# Designing a minibinder for a streptococcal amidase

The target is N-acetylmuramoyl-L-alanine amidase from Streptococcus.

Target sequence: MNGDTYYIDTNDISLEQDNTINAYIAETLGYSHTDITDDIESSFEQAAYKTDDGKPLGVIIHGTGIDNSTIESEVNYMVQSYDEEGVFVHSFIDSDTILRIADEDYKAQGAGANVNPYYIQFELTHEYSQKGFAEQLANAAYYTAYMLKKYDLPVTLG

Starting binder sequence: MIFRIPVDDDDDDDSFYGYSRKFVLLSLIDAAFEYWDMLNGITATEEEKEERRRLIRKALRGLR

In silico complex, binder last:
């Protein structure tokens, strides 16, 4: 994959017509979402983005890839390992929770040099049901839109 | 740019409850436009919806 962008055939059917996940979000959840809650970790370094205006350019989604699926355990590990690994993201999101652990006014340290200085970063914990995943995705989409509005960012792709 | 999914070394087709990274990105972008409309008090016109679909297809195709 060349950089951070995925490529799809232009003949793809409409997302709404072919997407059971987004149909569930729209039809069953009615675009409901959970509240954004804070548990900002004071030990994480607060450093500026390398953008011209000091604001993030957008958001980056991570999957944890770890079978330990709770936000509590993921946050505890990240906090406990920070002195040694120097790794953190801004937020964790699951089906019930949007938890901010670092202030998005400052860059995270969750990826590499092409991402950390420019983007808000959040992680999706592992979900064990299609319903939970759809709820998680709704929360992630809400957090994304919320952050774009908070920082007055253009709604652009790519 | 709204979203990117980082590339890593592992097979990640199963990372998101078995959905591919492309599927997740498409789904998240589509839902995010709806939450954006809600947050800003907007009702998107058909012209605006078509432009959003165009932008999504463009972003997913990338540079040639």
């Amino acid at each position: 994959m060349n950089g951070d962008t995925y490529y799809i055939d232009t003949n793809d059917i409409s997302l709404e017509q072919d997407n059971t996940i987004n149909a569930y979000i729209a039809e069953t959840l009615g675009y409901s979402h959970t509240d954004i809650t804070d548990d900002i970790e004071s030990s994480f370094e607060q450093a500026a983005y390398k953008t011209d205006d000091g604001k993030p350019l957008g958001v980056i989604i991570h999957g944890t890839g770890i079978d330990n699926s709770t936000i509590e355990s993921e946050v505890n590990y990240m906090v406990q390992s920070y002195d040694e690994e120097g790794v953190f993201v801004h937020s964790f999101i699951d089906s019930d929770t949007i938890l901010r652990i670092a202030d998005e006014d400052y860059k995270a340290q969750g990826a590499g040099a092409n991402v950390n200085p420019y983007y808000i970063q959040f992680e999706l914990t592992h979900e064990y049901s299609q319903k939970g995943f759809a709820e998680q995705l709704a929360n992630a989409a809400y957090y994304t839109a919320y952050m774009l509005k908070k920082y007055d960012l253009p709604v652009t792709l790519g | 740019m709204i979203f990117r999914i980082p590339v890593d070394d592992d097979d990640d087709d199963d990372s998101f409850y078995g959905y591919s990274r492309k599927f997740v990105l498409l789904s998240l972008i589509d839902a995010a436009f709806e939450y954006w409309d809600m947050l800003n008090g907007i009702t998107a016109t058909e012209e605006e919806k078509e432009e959003r679909r165009r932008l999504i297809r463009k972003a997913l195709r990338g540079l040639r």

However plausible they look, the structures and binding effects here are all computed, not measured.

## The central helix and the opening strand

What is the effect of Ser27Glu, Phe33Met and Leu60Arg on predicted binding? Negative, so the starting design remains the current lead. Binder Glu27 gives up serine's hydrogen bond to target Asn19 and concentrates on Asn22. Met33 keeps the contact with target Val155, while position 60 moves from target Ile8 to Asp18. The pose shifts, and no single substitution can be blamed.

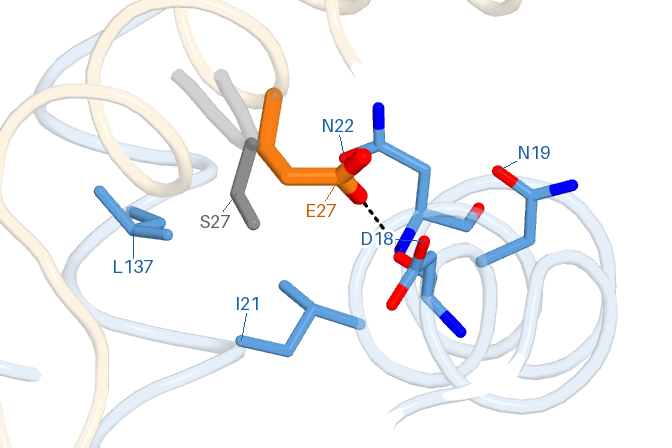
Ser27Glu near target Asn19 and Asn22, with the old side chain gray, the new one orange and target residues blue. Only one of the repeated predictions is pictured each time, with dashes for its possible hydrogen bonds; the description keeps to bonds found in a majority of the models.

Is there any binding benefit from Ser27Asp, Leu39Pro and Leu55Ala? None: they are a large predicted liability, and the binder cannot be placed reliably. In the current lead, Leu39 rests on target Tyr142, Ala145 and Tyr146, and Leu55 on target Leu157. Proline may distort the central helix, while alanine offers less nonpolar surface.

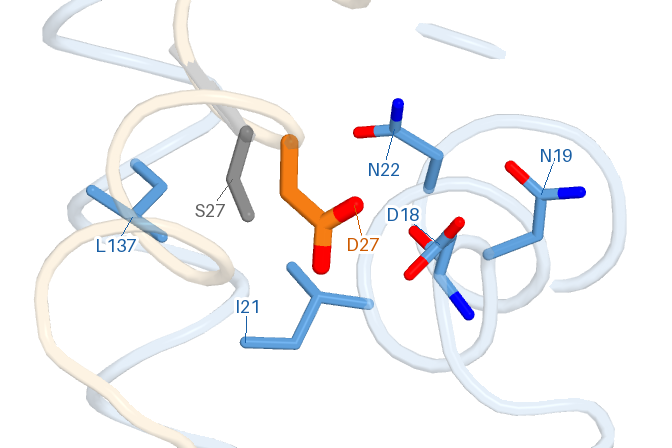
Ser27Asp beside target Asn19, Ile21 and Asn22.

Should we expect Ile2Lys, Glu34Asn and Tyr35Arg to boost binding? No, expect a steep decline, with no dependable pose. Binder Tyr35 normally lies among target Tyr31, His33, Ala138, Ala141 and Tyr142, hydrogen bonding to the backbone of Tyr31 and Ser32. Charged arginine probably suits that largely nonpolar pocket poorly, though the other substitutions may contribute.

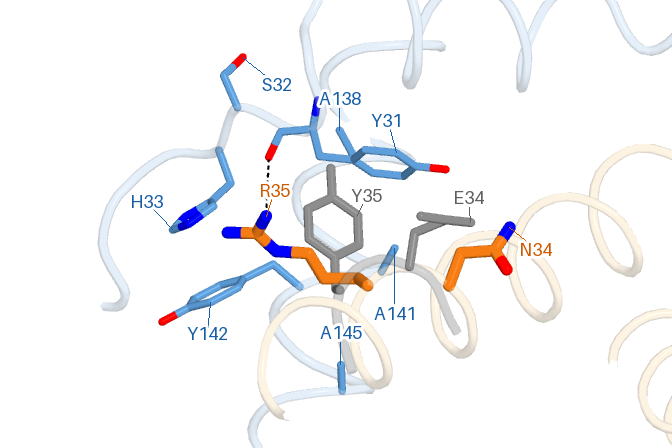
Tyr35Arg and Glu34Asn with target Tyr31, His33 and Tyr142.

Would swapping the current lead for the Phe3Asp, Glu34Ser and Asn40Tyr variant improve it? No, the prediction is a setback. Binder Ser34 hydrogen bonds to target Tyr31, and Tyr40 leans on target Lys149. However, position 3 leaves target Val59 and Thr144 for Gly158, and binder Ile2 loses its backbone pairing with Val59. Replacing a nonpolar ring with a charge may unseat the strand.

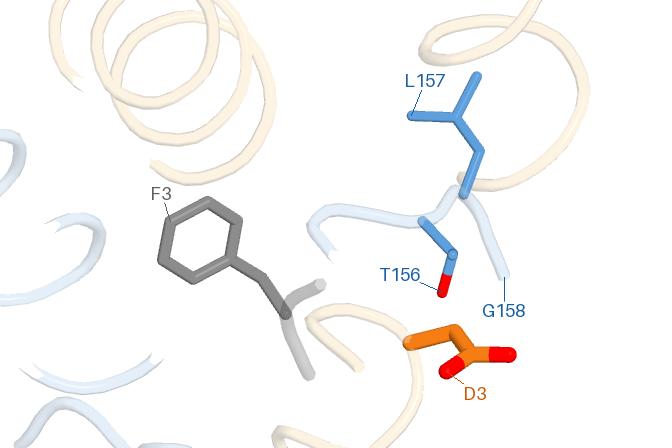
Phe3Asp near target Leu157 and Gly158, with the old binder overlaid on the new pose.

Does the Lys22Trp, Tyr35Leu and Leu39Lys variant hold onto the target as well as before? No, it is predicted to hold far less well, and its placement is uncertain. Binder Lys22 has no steady contact to lose. The likelier causes are the missing ring at 35 and a charge where Leu39 meets target Tyr142 and Tyr146.

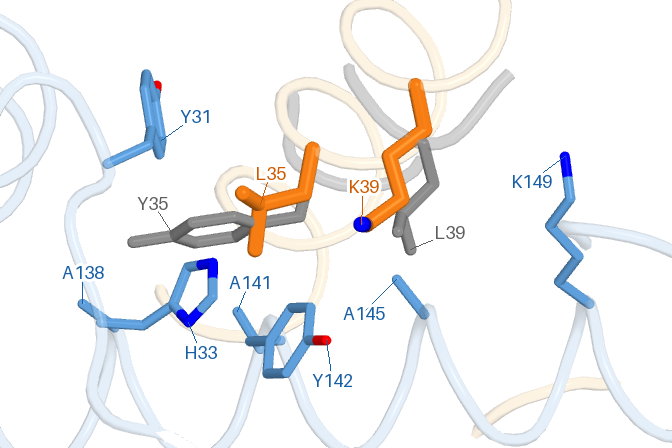
Tyr35Leu and Leu39Lys with target Tyr31, Tyr142 and Lys149.

## The strand pairing and the helix faces

Plainly put, do Ile2Val, Ala31Phe and Gly62Arg help or harm? They harm predicted binding. Binder Val2 keeps the backbone pairing with target Val59, and Arg62 finds no lasting partner. Phe31 presses against target Asn22, Ile25 and Tyr31, while binder Ser27 and Asp30 lose their hydrogen bonds to Asn22. The added bulk may displace these neighbors.

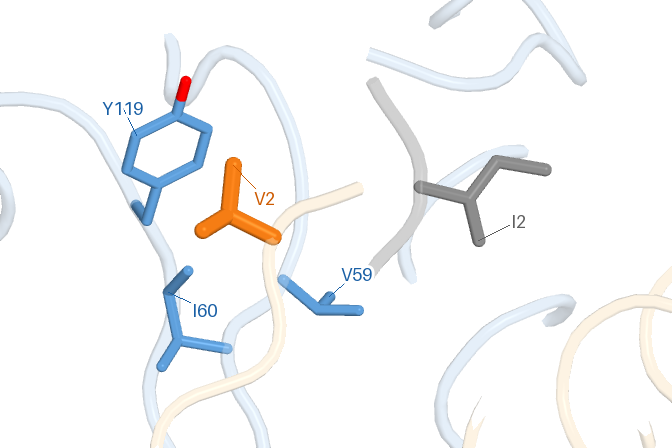
Ile2Val near target Val59 and Tyr119, with the old binder overlaid on the new pose.

What is the effect of Phe3Leu, Tyr35Ile and Leu60Met? Negative, by prediction. Binder Leu3 still reaches target Val59, but Met60 lets go of target Ile8. Ile35 stays in the tyrosine's pocket, yet misses target His33, Ala138 and the backbone hydrogen bonds. Nonpolar character alone seems insufficient there.

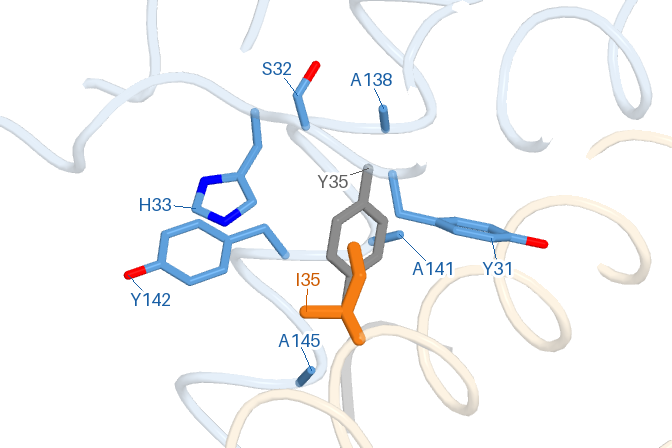
Tyr35Ile among target Tyr31, His33, Ala141 and Tyr142.

Does binding gain anything from Ile2Val and Arg21Glu? No benefit and no harm are predicted, so neither is kept. Binder position 2 trades its pairing with target Val59 for contact with Leu157, and position 21 still has no steady partner. As the pose shifts, binder Leu28 reaches target Thr144, which may help offset the loss.

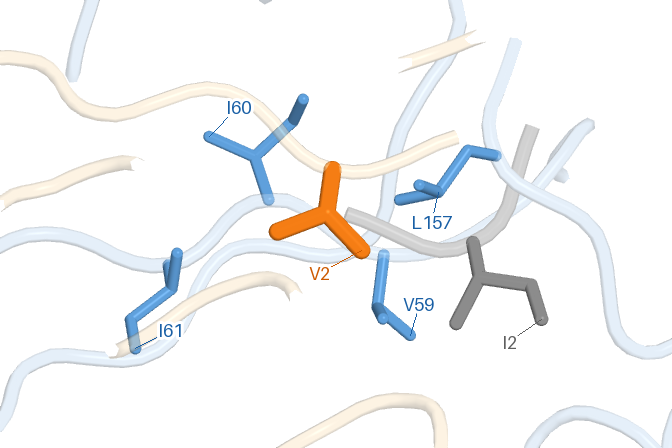
Ile2Val near target Val59 and Leu157, with the old binder overlaid on the new pose.

Is a boost likely from Tyr35Arg, Leu39Ile and Leu55Arg? No, expect a large decline. With no trustworthy pose, only the old contacts offer clues. Arginine again replaces the binder's well-enclosed Tyr35, and another replaces the leucine on target Leu157. Both introduce charge at largely nonpolar sites, a plausible cost.

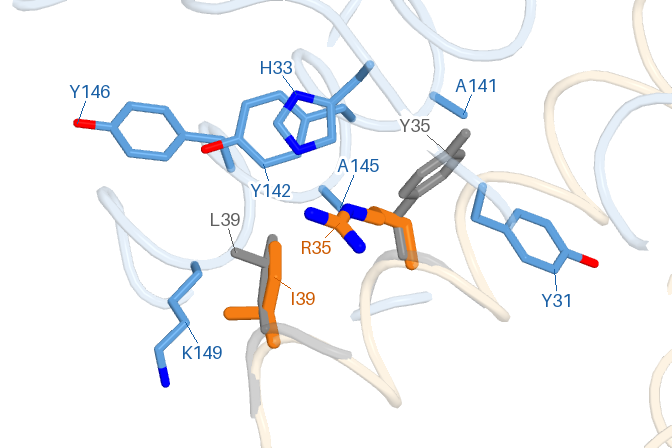
Tyr35Arg and Leu39Ile with target Tyr31, Tyr142 and Tyr146.

Would the Ile56Thr and Ala59Ser variant improve on the current lead? No, it is a lateral move in predicted binding, and the starting design stays. Binder Thr56 loses target Leu15 and only grazes Leu157, but binder Ser59 and Leu60 now reach Leu157. The last helix appears to redistribute its contacts.

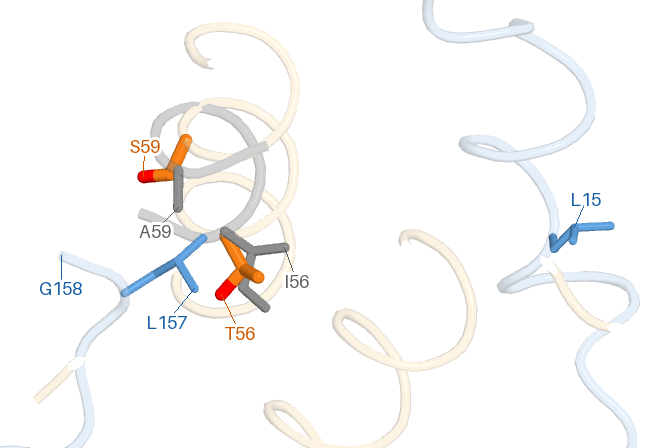
Ile56Thr and Ala59Ser near target Leu15 and Leu157.

## The binder's aromatic side chains

With Phe23Arg and Tyr35Phe, does the binder hold on as well as before? No, its modelled hold is weaker. Binder position 23 exchanges target Asn19 and Ile21 for Ile13 and a salt bridge to Asp18. Phe35 keeps the ring's contacts but loses the hydrogen bonds to the target backbone. The hydroxyl may therefore matter, although this step does not isolate it.

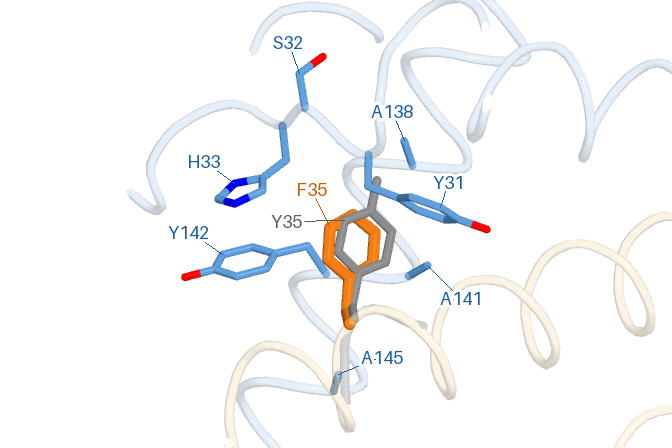
Tyr35Phe beside target Tyr31, Ser32 and His33.

Do Tyr19Phe and Tyr35Phe help or harm binding? They are predicted to harm it. Both binder rings keep their neighbors, but position 19 loses its hydrogen bond to target Gln130, and 35 those to the backbone of target Tyr31 and Ser32. Since only hydroxyls are removed, at least one of them appears valuable.

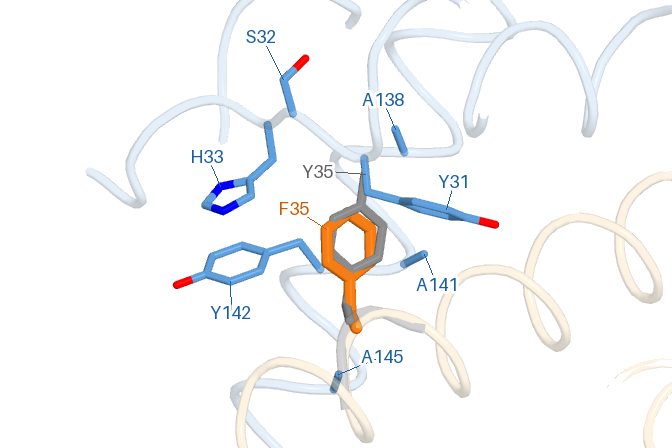
Tyr35Phe among target Tyr31, Ser32, Ala138 and Tyr142.

What effect do Phe16Lys and Ser27Gly have? A strongly negative one is predicted, with no reliable pose. Binder Phe16 ordinarily sits against target Gly63, Leu124 and Phe133, probably a poor place for a charge. Glycine also removes the side chain that bonds to target Asn19 and may loosen the helix.

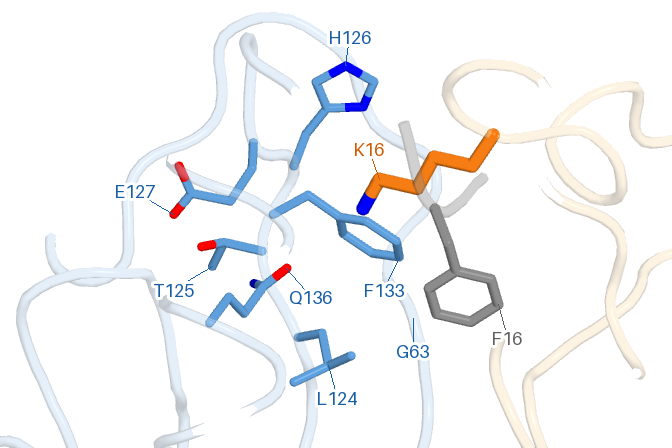
Phe16Lys near target Gly63, Leu124 and Phe133.

Is any benefit to be had from Phe23His, Leu26Thr and Ala59Ile? None: together they are a computed liability. Binder His23 turns to target Asp18, Thr26 only brushes target Leu15, and Ile59 gains target Leu157. The cost may lie farther away, as binder Phe16 loses target Leu124 and binder Tyr17 loses its hydrogen bond to target Gln130.

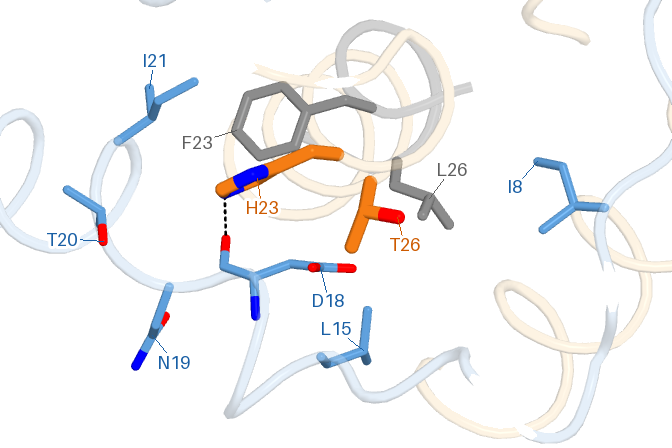
Phe23His and Leu26Thr near target Leu15, Asp18 and Asn19.

Should Phe16His and Glu34Arg strengthen binding? No, expect a decline. Binder Arg34 adds a hydrogen bond to target Tyr31, but His16 leaves the target's Leu124 and Phe133 patch for His126, and binder Tyr17 loses target Gln130. As with lysine, a more polar residue at 16 seems a poor match.

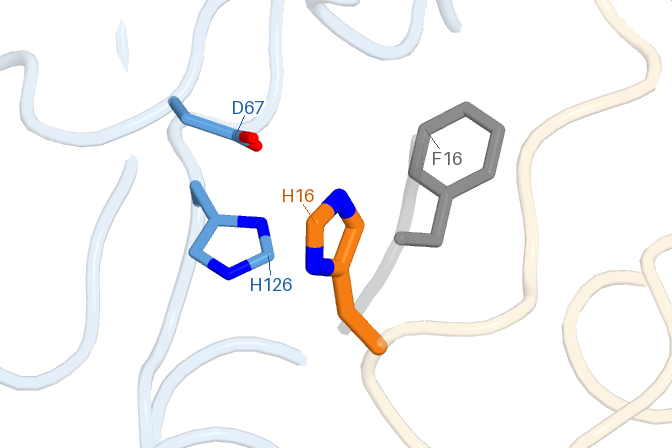
Phe16His near target Asp67 and His126, with the old binder overlaid on the new pose.

## Around target Leu157 and Asn19

Would trading the current lead for the Arg21Ser, Leu26Asn and Ala59Arg variant be an improvement? No, the predicted change is lateral, and it is not kept. Binder positions 21 and 26 make little or no contact in either form. Arg59 reaches target Leu157, perhaps balancing the strand's lost contacts with target Val59.

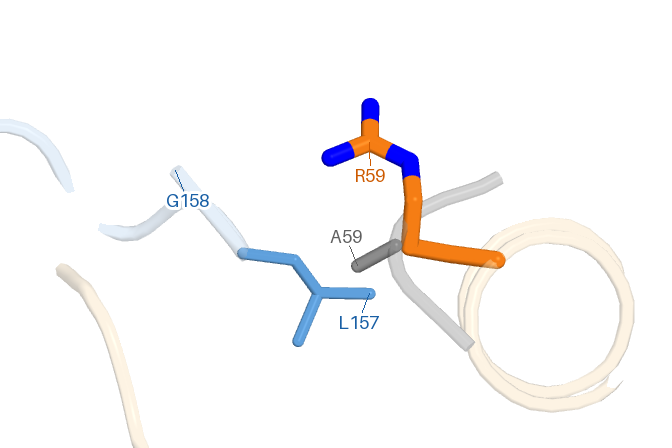
Ala59Arg beside target Leu157 and Gly158.

Does the Ser27Met, Met38Arg and Ala59Phe variant hold on as well as the current lead? Yes, and by prediction even better, so all three substitutions are carried forward. Binder Met27 gives up the hydrogen bond to target Asn19 but stretches across Ile21, Asn22, Phe133 and Leu137. Phe59 covers target Leu157 and Gly158, where alanine has no steady contact, and Arg38 retains target Tyr31. Added nonpolar contact is a likely explanation, though the credit cannot be divided.

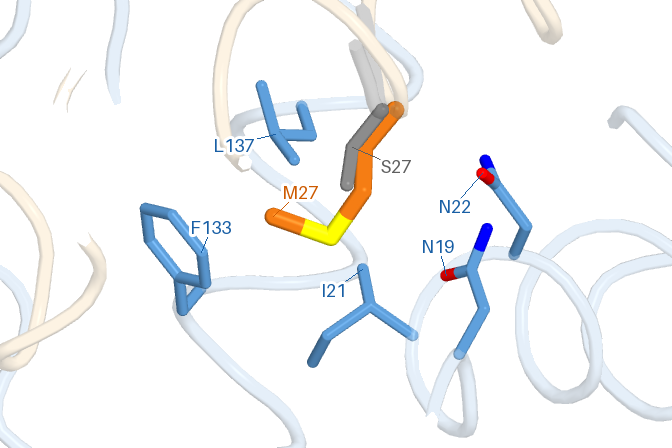
Ser27Met among target Ile21, Asn22, Phe133 and Leu137.

Do Arg4Ile and Leu26Phe help or harm the current lead? They help predicted binding, and both are kept. Their own contacts do not explain why. Binder Ile4 loses arginine's hydrogen bond to target Gly158 and only skims Ile60 and Ile61, while Phe26 touches target Leu15 less than leucine does. The gain may be indirect: binder Met27 reaches target Asn19, Asp30 regains its hydrogen bond to target Asn22, and Ala32 meets target Thr144.

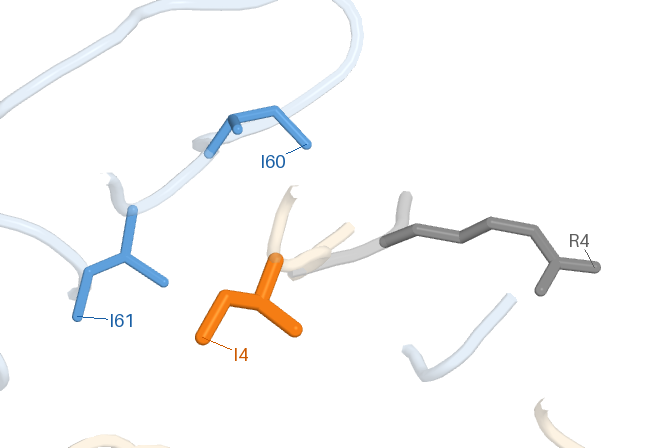
Arg4Ile near target Ile60 and Ile61, with the old binder overlaid on the new pose.

## The whole interface

The best design by prediction carries Arg4Ile, Leu26Phe, Ser27Met, Met38Arg and Ala59Phe. It is expected to bind better than the start, and its interface is modelled with confidence.

Final binder sequence: MIFIIPVDDDDDDDSFYGYSRKFVLFMLIDAAFEYWDRLNGITATEEEKEERRRLIRKFLRGLR

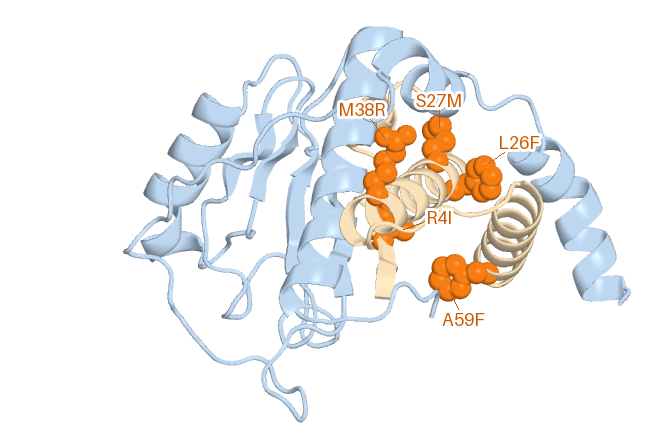
The final complex, with the target pale blue, the binder pale orange and side chains that differ from the start as orange spheres.

The predictions favor a broad nonpolar face supported by tyrosine hydrogen bonds, although every step combines substitutions, so preferences at single positions are inferences. On the binder's central helix, they favor tyrosine at 35 for both ring and hydroxyl, and leucine at 39 against target Tyr142 and Tyr146. Binder Leu28, Ala32 and Trp36, which are never varied, complete that face.

Around target Leu124 and Phe133, they favor phenylalanine at binder position 16, tyrosine at 19 beside the unchanged Tyr17, and a long, flexible nonpolar side chain such as methionine at 27. Phenylalanine at 59 appears to suit target Leu157 and Gly158, though merely reaching Leu157 does not ensure a gain.

The predictions argue against replacing binder Tyr35, placing polar residues at 16, acids at 3 or 27, or proline or lysine at 39, and possibly against bulk at 31. A new hydrogen bond or salt bridge is no assurance of better predicted binding when established contacts are lost alongside it.